Target, a DUF1488 domain-containing protein from Methylobacteriaceae: MSETIQDDFARYTFTVYPPPVPGLPWLSVCIGPDGYVLDSEAFATQAEAMTVTQKAQEVLLASIVRKCRRPADALMH

Starting minibinder: MKKLIKKIEELYEFLVTLAPYIDKLPPKNKVKDEFIDLIIRFPALQKIFNRYKSGGITKEQLEFIYEYLEVLDEMAEKLIKKIEKAIKKLLQ

Predicted starting complex, target first:
């Protein structure tokens, strides 16, 4: 259960990309298990991008944990 | 706006066709890192553009998208030249 949750979460990559030139935004990027970008968002500062990236990781982890708990509910039948 | 999306899709698809050549380069060649950094930004920017459209895109957001695309195009041109050099050395 805990090891399965960590395995599922580890398949996602969260990265913050700096601006390619001054004046462009920082990018928060989530890459899925298949290697494709699932979501991205632009921010004026590194701090904003890092904060939102951390929040996205927390949301994903909660979603994975919630998914794993449903099989236990089904077994109670 | 459709012309812009089409140009980005075509450039991305072309860069993807270079992946087999990138794979043949030595493991520590910096061109590999540059390729990954560049190629990921295309679908990332696509996701951002779609988010802007769903919220009613502003002139500022549209100008940002165009400016970012112009920079990606310039980076791609420079990288393609680096790839050509690296492959040429590999074939010697």
């Amino acid at each position: 259960m805990s090891e399965t949750i960590q395995d599922d979460f580890a398949r996602y990559t969260f990265t913050v990309y700096p601006p390619p030139v001054p004046g462009l935004p920082w990018l928060s990027v989530c890459i899925g298990p298949d290697g494709y970008v699932l979501d991205s968002e632009a921010f004026a500062t590194q701090a904003e991008a890092m904060t939102v990236t951390q929040k996205a990781q927390e949301v994903l982890l909660a979603s994975i944990v919630r998914k794993c708990r449903r099989p236990a509910d089904a077994l109670m039948h | 706006m459709k012309k812009l999306i089409k140009k980005i899709e075509e450039l991305y698809e072309f860069l993807v066709t270079l992946a087999p050549y990138i794979d043949k380069l030595p493991p520590k060649n910096k061109v590999k890192d540059e390729f990954i950094d560049l190629i990921i930004r295309f679908p990332a920017l696509q996701k951002i553009f779609n988010r802007y459209k769903s919220g009613g895109i502003t002139k500022e957001q549209l100008e940002f998208i165009y400016e970012y695309l112009e920079v990606l195009d310039e980076m791609a041109e420079k990288l393609i030249k680096k790839i050509e050099k690296a492959i040429k050395k590999l074939l010697q």

The target offers a largely nonpolar site, made of strand residues Y17, L27, V29, I31 and L38 to A42, with loop residues including P18, P20, V21, L24, P25 and V37. The binder lays helix 2 mainly across the strands and helix 3 along the P20 to P25 loop.

All structures and binding changes here come from computation, not experiment. Each variant is built on and compared with the template, the best design so far.

## Variant 1: A44→I

Binder A44, in helix 2, rests on target V29. What is the expected outcome of A44→I?

Result: Binding is likely impaired. Isoleucine reaches target Y17, L27 and V29 and makes a backbone hydrogen bond to S40, but its branched bulk may keep the helix from settling.

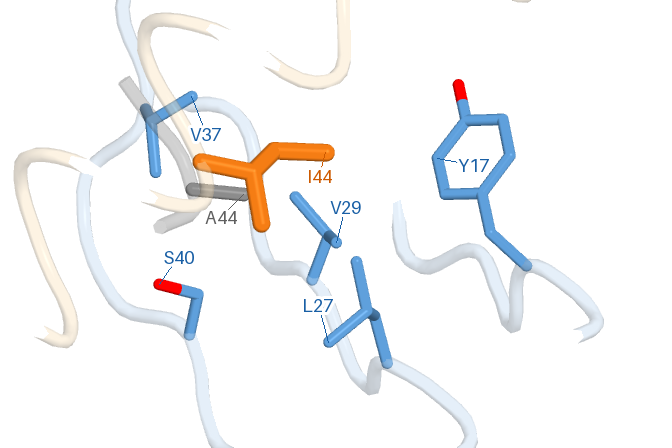
A44→I near target Y17, L27, V29 and S40, with the old side chain gray, the new one orange and the target's residues blue. In every panel, a dashed line is a polar contact in that particular model; the text goes by what most predictions agree on, which may be fewer bonds.

## Variant 2: I36→H, F64→L

Binder I36 (helix 2) has no lasting target contact, while F64 (helix 3) lies against target P25 and A42. Do I36→H and F64→L impair binding?

Result: No, it is predicted to be enhanced, and both mutations enter the template. H36 grazes target Y17, and L64 brushes G23, L24 and P25. Binder A44 gains a backbone hydrogen bond to target S40, while binder M75 leaves target P20. The helices may sit better, though neither mutation can be credited alone.

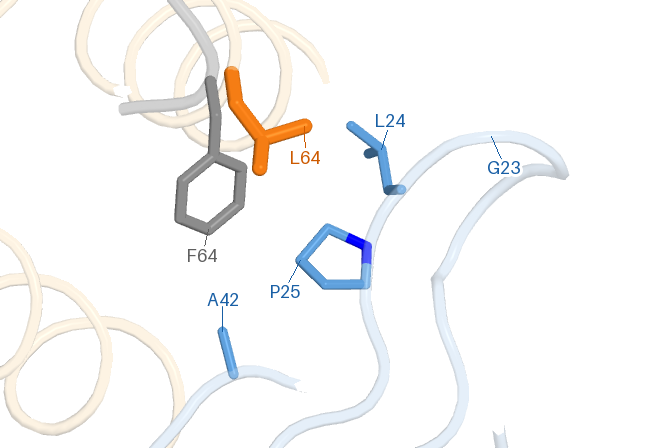
F64→L near target G23, L24, P25 and A42.

## Variant 3: R51→H, Y68→F

Binder R51 (helix 2) forms a salt bridge with target D39 and a hydrogen bond to the S40 backbone. Binder Y68 (helix 3) nestles among target P20, L24, P25 and L27. Are R51→H and Y68→F positive, negative or null for affinity?

Result: Strongly negative, most likely, with no reliable bound arrangement. Histidine, shorter and mostly neutral, probably cannot replace the salt bridge, but losing the tyrosine hydroxyl may also matter.

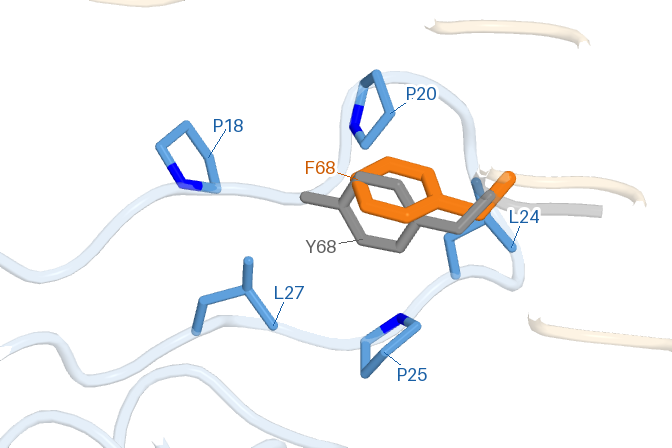
Y68→F, overlaid on the template's pose, near target P20, L24, P25 and L27.

## Variant 4: I40→A

Binder I40, in helix 2, covers target Y17 and I31. How should I40→A compare with the template?

Result: Binding is likely much impaired. Alanine only skims target V29 and V37, suggesting that the lost nonpolar packing is important.

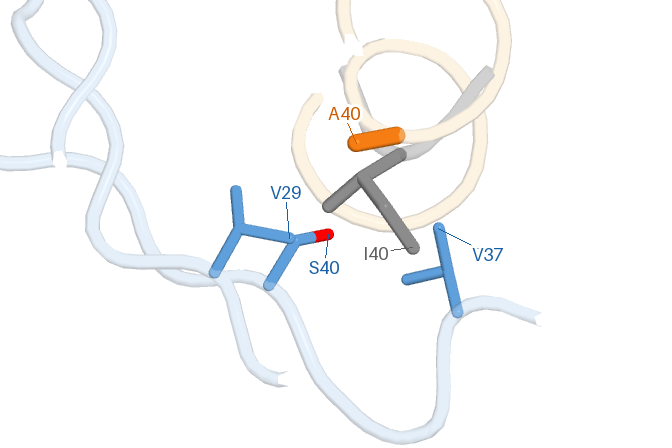
I40→A, with the template laid onto the new pose, near target V29, V37 and S40.

## Variant 5: R41→N

Binder R41, in helix 2, lies along target Y17 and hydrogen-bonds to the P18 backbone. Is binding impaired by R41→N?

Result: Yes, severely in the prediction, and the binder's placement becomes uncertain. Asparagine is probably too short to cover the ring and reach the backbone together.

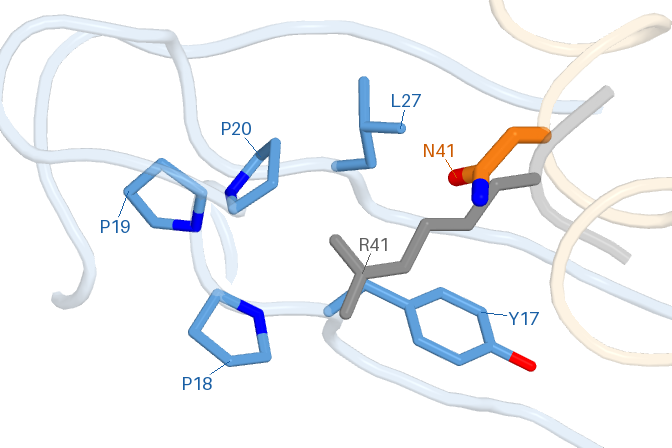
R41→N near target Y17, P18 and P20.

## Variant 6: I40→M, L64→A

Binder I40 contacts target Y17 and I31, and binder L64 lightly touches the G23 to P25 loop. How do I40→M and L64→A rate for affinity?

Result: Very negative, most likely; no convincing complex emerges. Flexible methionine may fit less snugly than isoleucine, and alanine offers the loop less surface, but their effects cannot be separated.

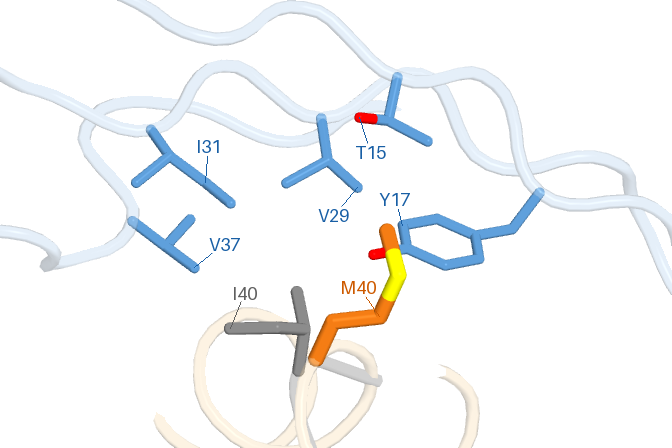
I40→M, overlaid on the template's pose, near target Y17, V29, I31 and V37.

## Variant 7: R41→W, Y68→W

Binder R41 engages target Y17 and P18, while binder Y68 sits against target P20, L24, P25 and L27. What should R41→W with Y68→W do?

Result: Binding is likely far weaker, with no well-defined pose. Tryptophan lacks arginine's flexible reach and may crowd the space tyrosine fills; either could be responsible.

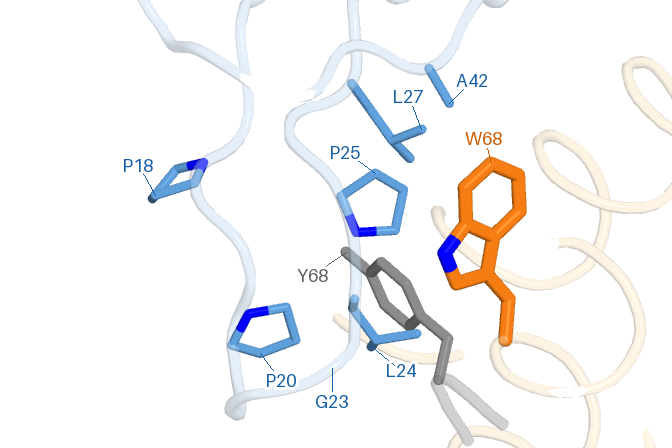
Y68→W near target P20, L24, P25 and L27.

## Variant 8: A44→Q

Binder A44 touches target V29, with a backbone hydrogen bond to S40. Does A44→Q impair binding?

Result: Yes, a large loss is predicted, and docking becomes unreliable. As with isoleucine, room seems limited, and a polar amide would be costly to bury beside valine.

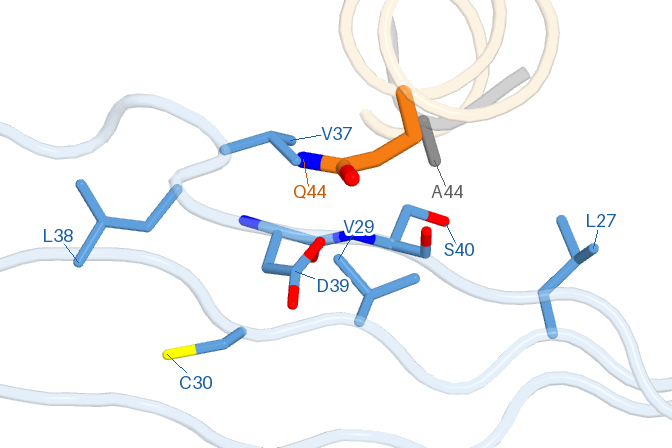
A44→Q, overlaid on the template's pose, near target L27, V29 and S40.

## Variant 9: R41→G, A44→I

Binder R41 meets target Y17 and P18, and binder A44 meets target V29 and S40. Is R41→G with A44→I positive, negative or null?

Result: Sharply negative for predicted affinity, leaving the pose unresolved. A44→I alone was unfavorable on the starting design, and removing arginine's side chain probably compounds the damage.

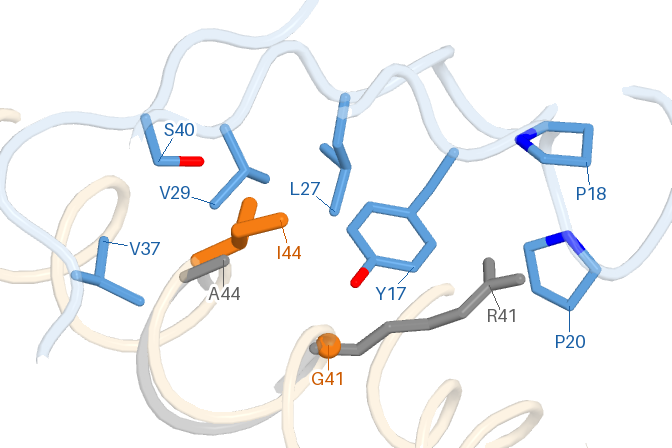
A44→I and R41→G, overlaid on the template's pose, near target Y17, P18, L27 and V29.

## Variant 10: E60→R

Binder E60, in helix 3, makes no persistent contact with the target. What outcome is expected from E60→R?

Result: Binding is likely improved, and R60 joins the template. It just reaches target G23, which hardly explains the gain. Positive charge may suit a target rich in acidic residues, though no new salt bridge appears.

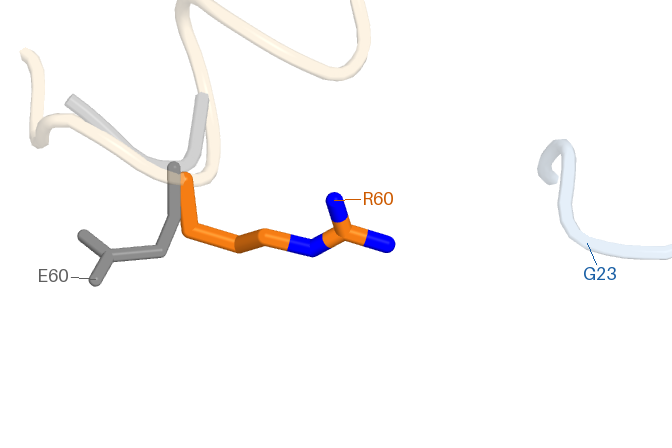
E60→R near target G23.

## Variant 11: A44→Y

Binder A44 still sits against target V29. Is binding impaired by A44→Y?

Result: Yes, heavily, according to the model, which cannot place the binder with confidence. An aromatic ring probably overfills this tight spot.

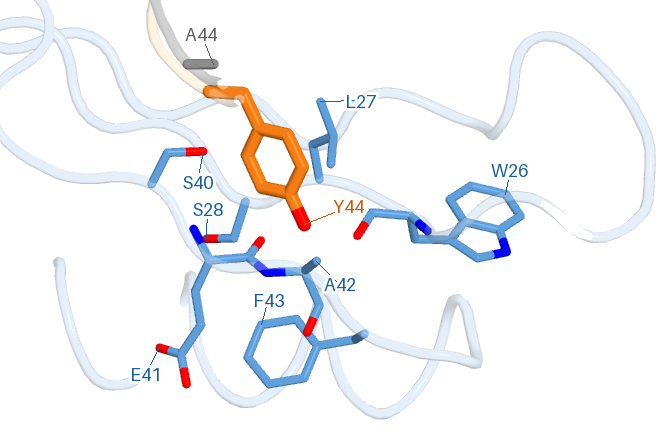
A44→Y, overlaid on the template's pose, near target L27, S40, E41 and A42.

## Variant 12: V16→G

Binder V16, in helix 1, has no regular contact with the target. How does V16→G rate for affinity?

Result: Null, most likely, and the template keeps valine. Glycine makes no regular contact either. It can destabilize helices, but seems tolerated here, away from the interface.

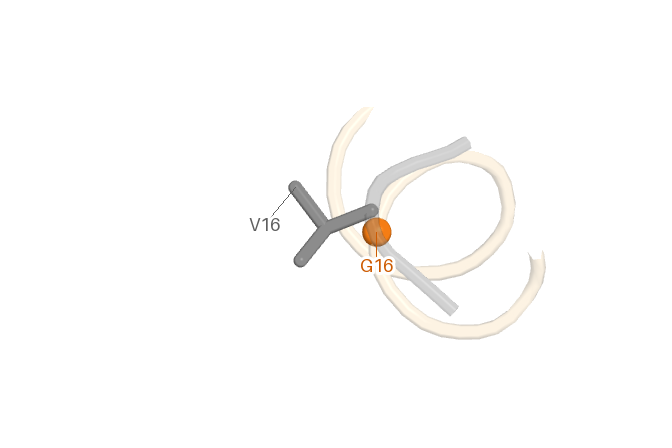
V16→G, with no target residue close enough to draw.

## Variant 13: D37→N, A44→G

In helix 2, binder D37 leans on target Y17, and binder A44 on target V29. What is expected of D37→N with A44→G?

Result: Binding is likely much worse, without a dependable pose. Glycine removes alanine's methyl group and may loosen the helix, while asparagine removes a charge. Either could account for the loss.

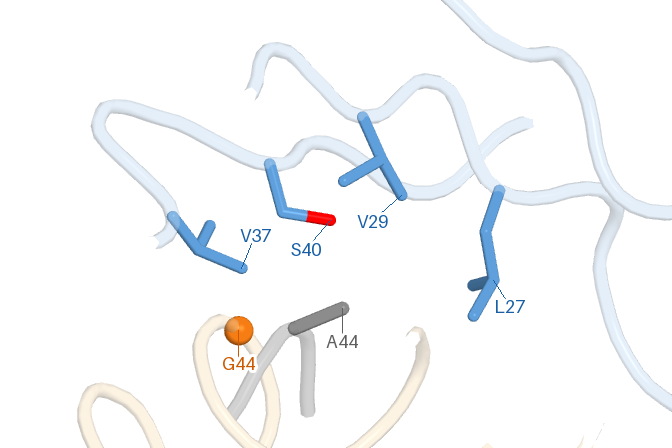
A44→G, overlaid on the template's pose, near target L27, V29, V37 and S40.

## Variant 14: P43→H

Binder P43, in helix 2, presses against target V37. Does P43→H impair binding?

Result: Yes, predicted binding falls steeply and the complex is poorly defined. Proline's compact, nonpolar ring probably suits valine better than histidine does, and may also shape the helix.

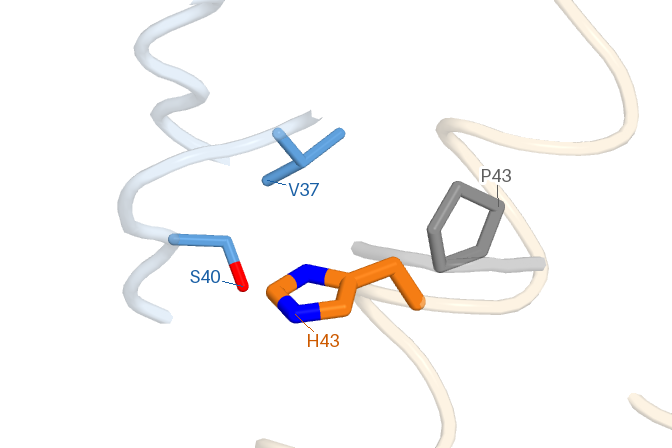
P43→H near target V37 and S40.

## Variant 15: R41→K, Y52→I

Binder R41 contacts target Y17 and P18, while binder Y52 (helix 2) grazes target A42. Are R41→K and Y52→I positive, negative or null?

Result: Strongly negative for affinity, most likely, with no trustworthy pose. Lysine keeps the charge but lacks arginine's flat, hydrogen-bonding tip, and isoleucine may fall short of target A42. Neither change is tested alone.

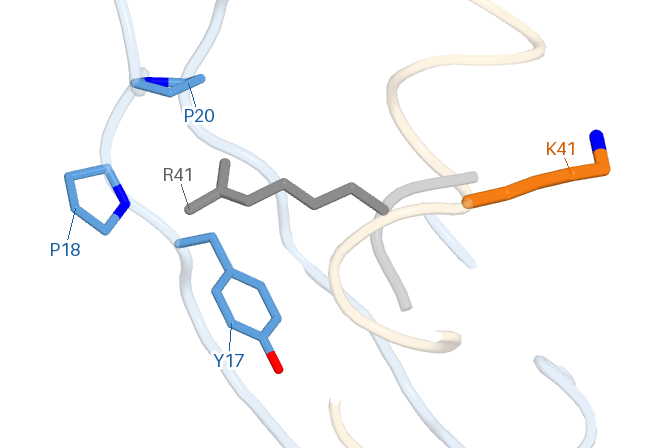
R41→K near target Y17, P18 and P20.

## Variant 16: Y52→W

Binder Y52 makes only glancing contact with target A42. How should Y52→W compare with the template?

Result: Binding is likely improved, and W52 is kept. It sits firmly on target A42, probably because its larger ring closes the gap.

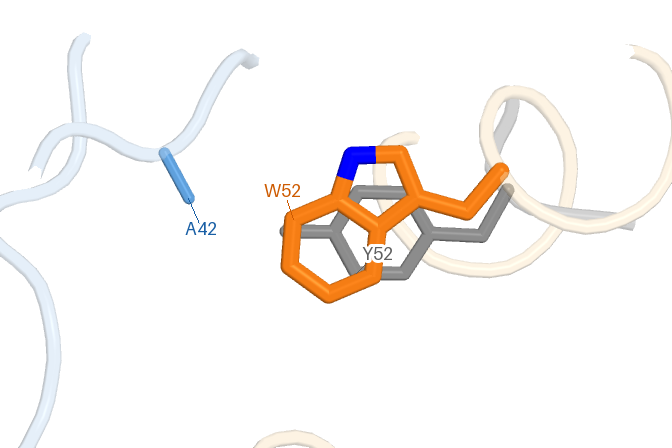
Y52→W near target A42.

## What this target wants

The best design is variant 16, carrying I36→H, Y52→W, E60→R and F64→L. Its interface is modelled with confidence, and it is predicted to bind far better than the start.

Final minibinder: MKKLIKKIEELYEFLVTLAPYIDKLPPKNKVKDEFHDLIIRFPALQKIFNRWKSGGITKRQLELIYEYLEVLDEMAEKLIKKIEKAIKKLLQ

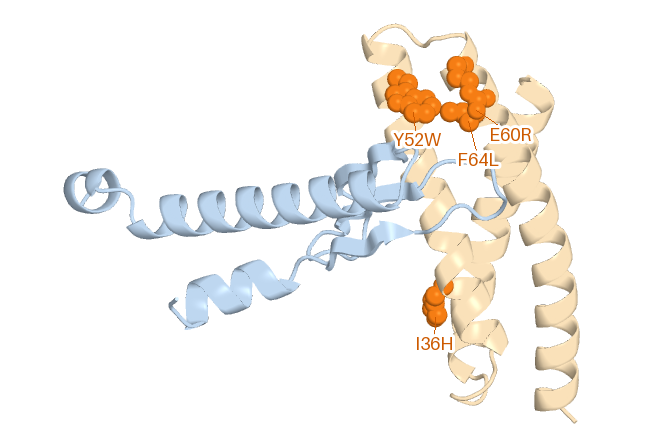
The final complex, with the target pale blue, the binder pale orange and the mutated side chains as orange spheres.

In helix 2 of the binder, the predictions favor branched, nonpolar I40 against target Y17, I31 and V37, long R41 spanning target Y17 and the P18 backbone, and compact P43 on target V37. They favor small alanine at binder position 44 and large, aromatic W52 over target A42. Binder R51 supplies the salt bridge to target D39, and binder Y68, in helix 3, fits against the target's proline-rich loop, although both were changed only alongside other residues. Binder K47, I48, V71 and M75 complete the interface and remain untested.

The predicted gains come from the edges, at positions with little or no contact, or from the pair that includes F64→L. The predictions argue against enlarging binder A44, shrinking I40 or replacing R41 or P43, and against assuming that more contacts mean tighter binding.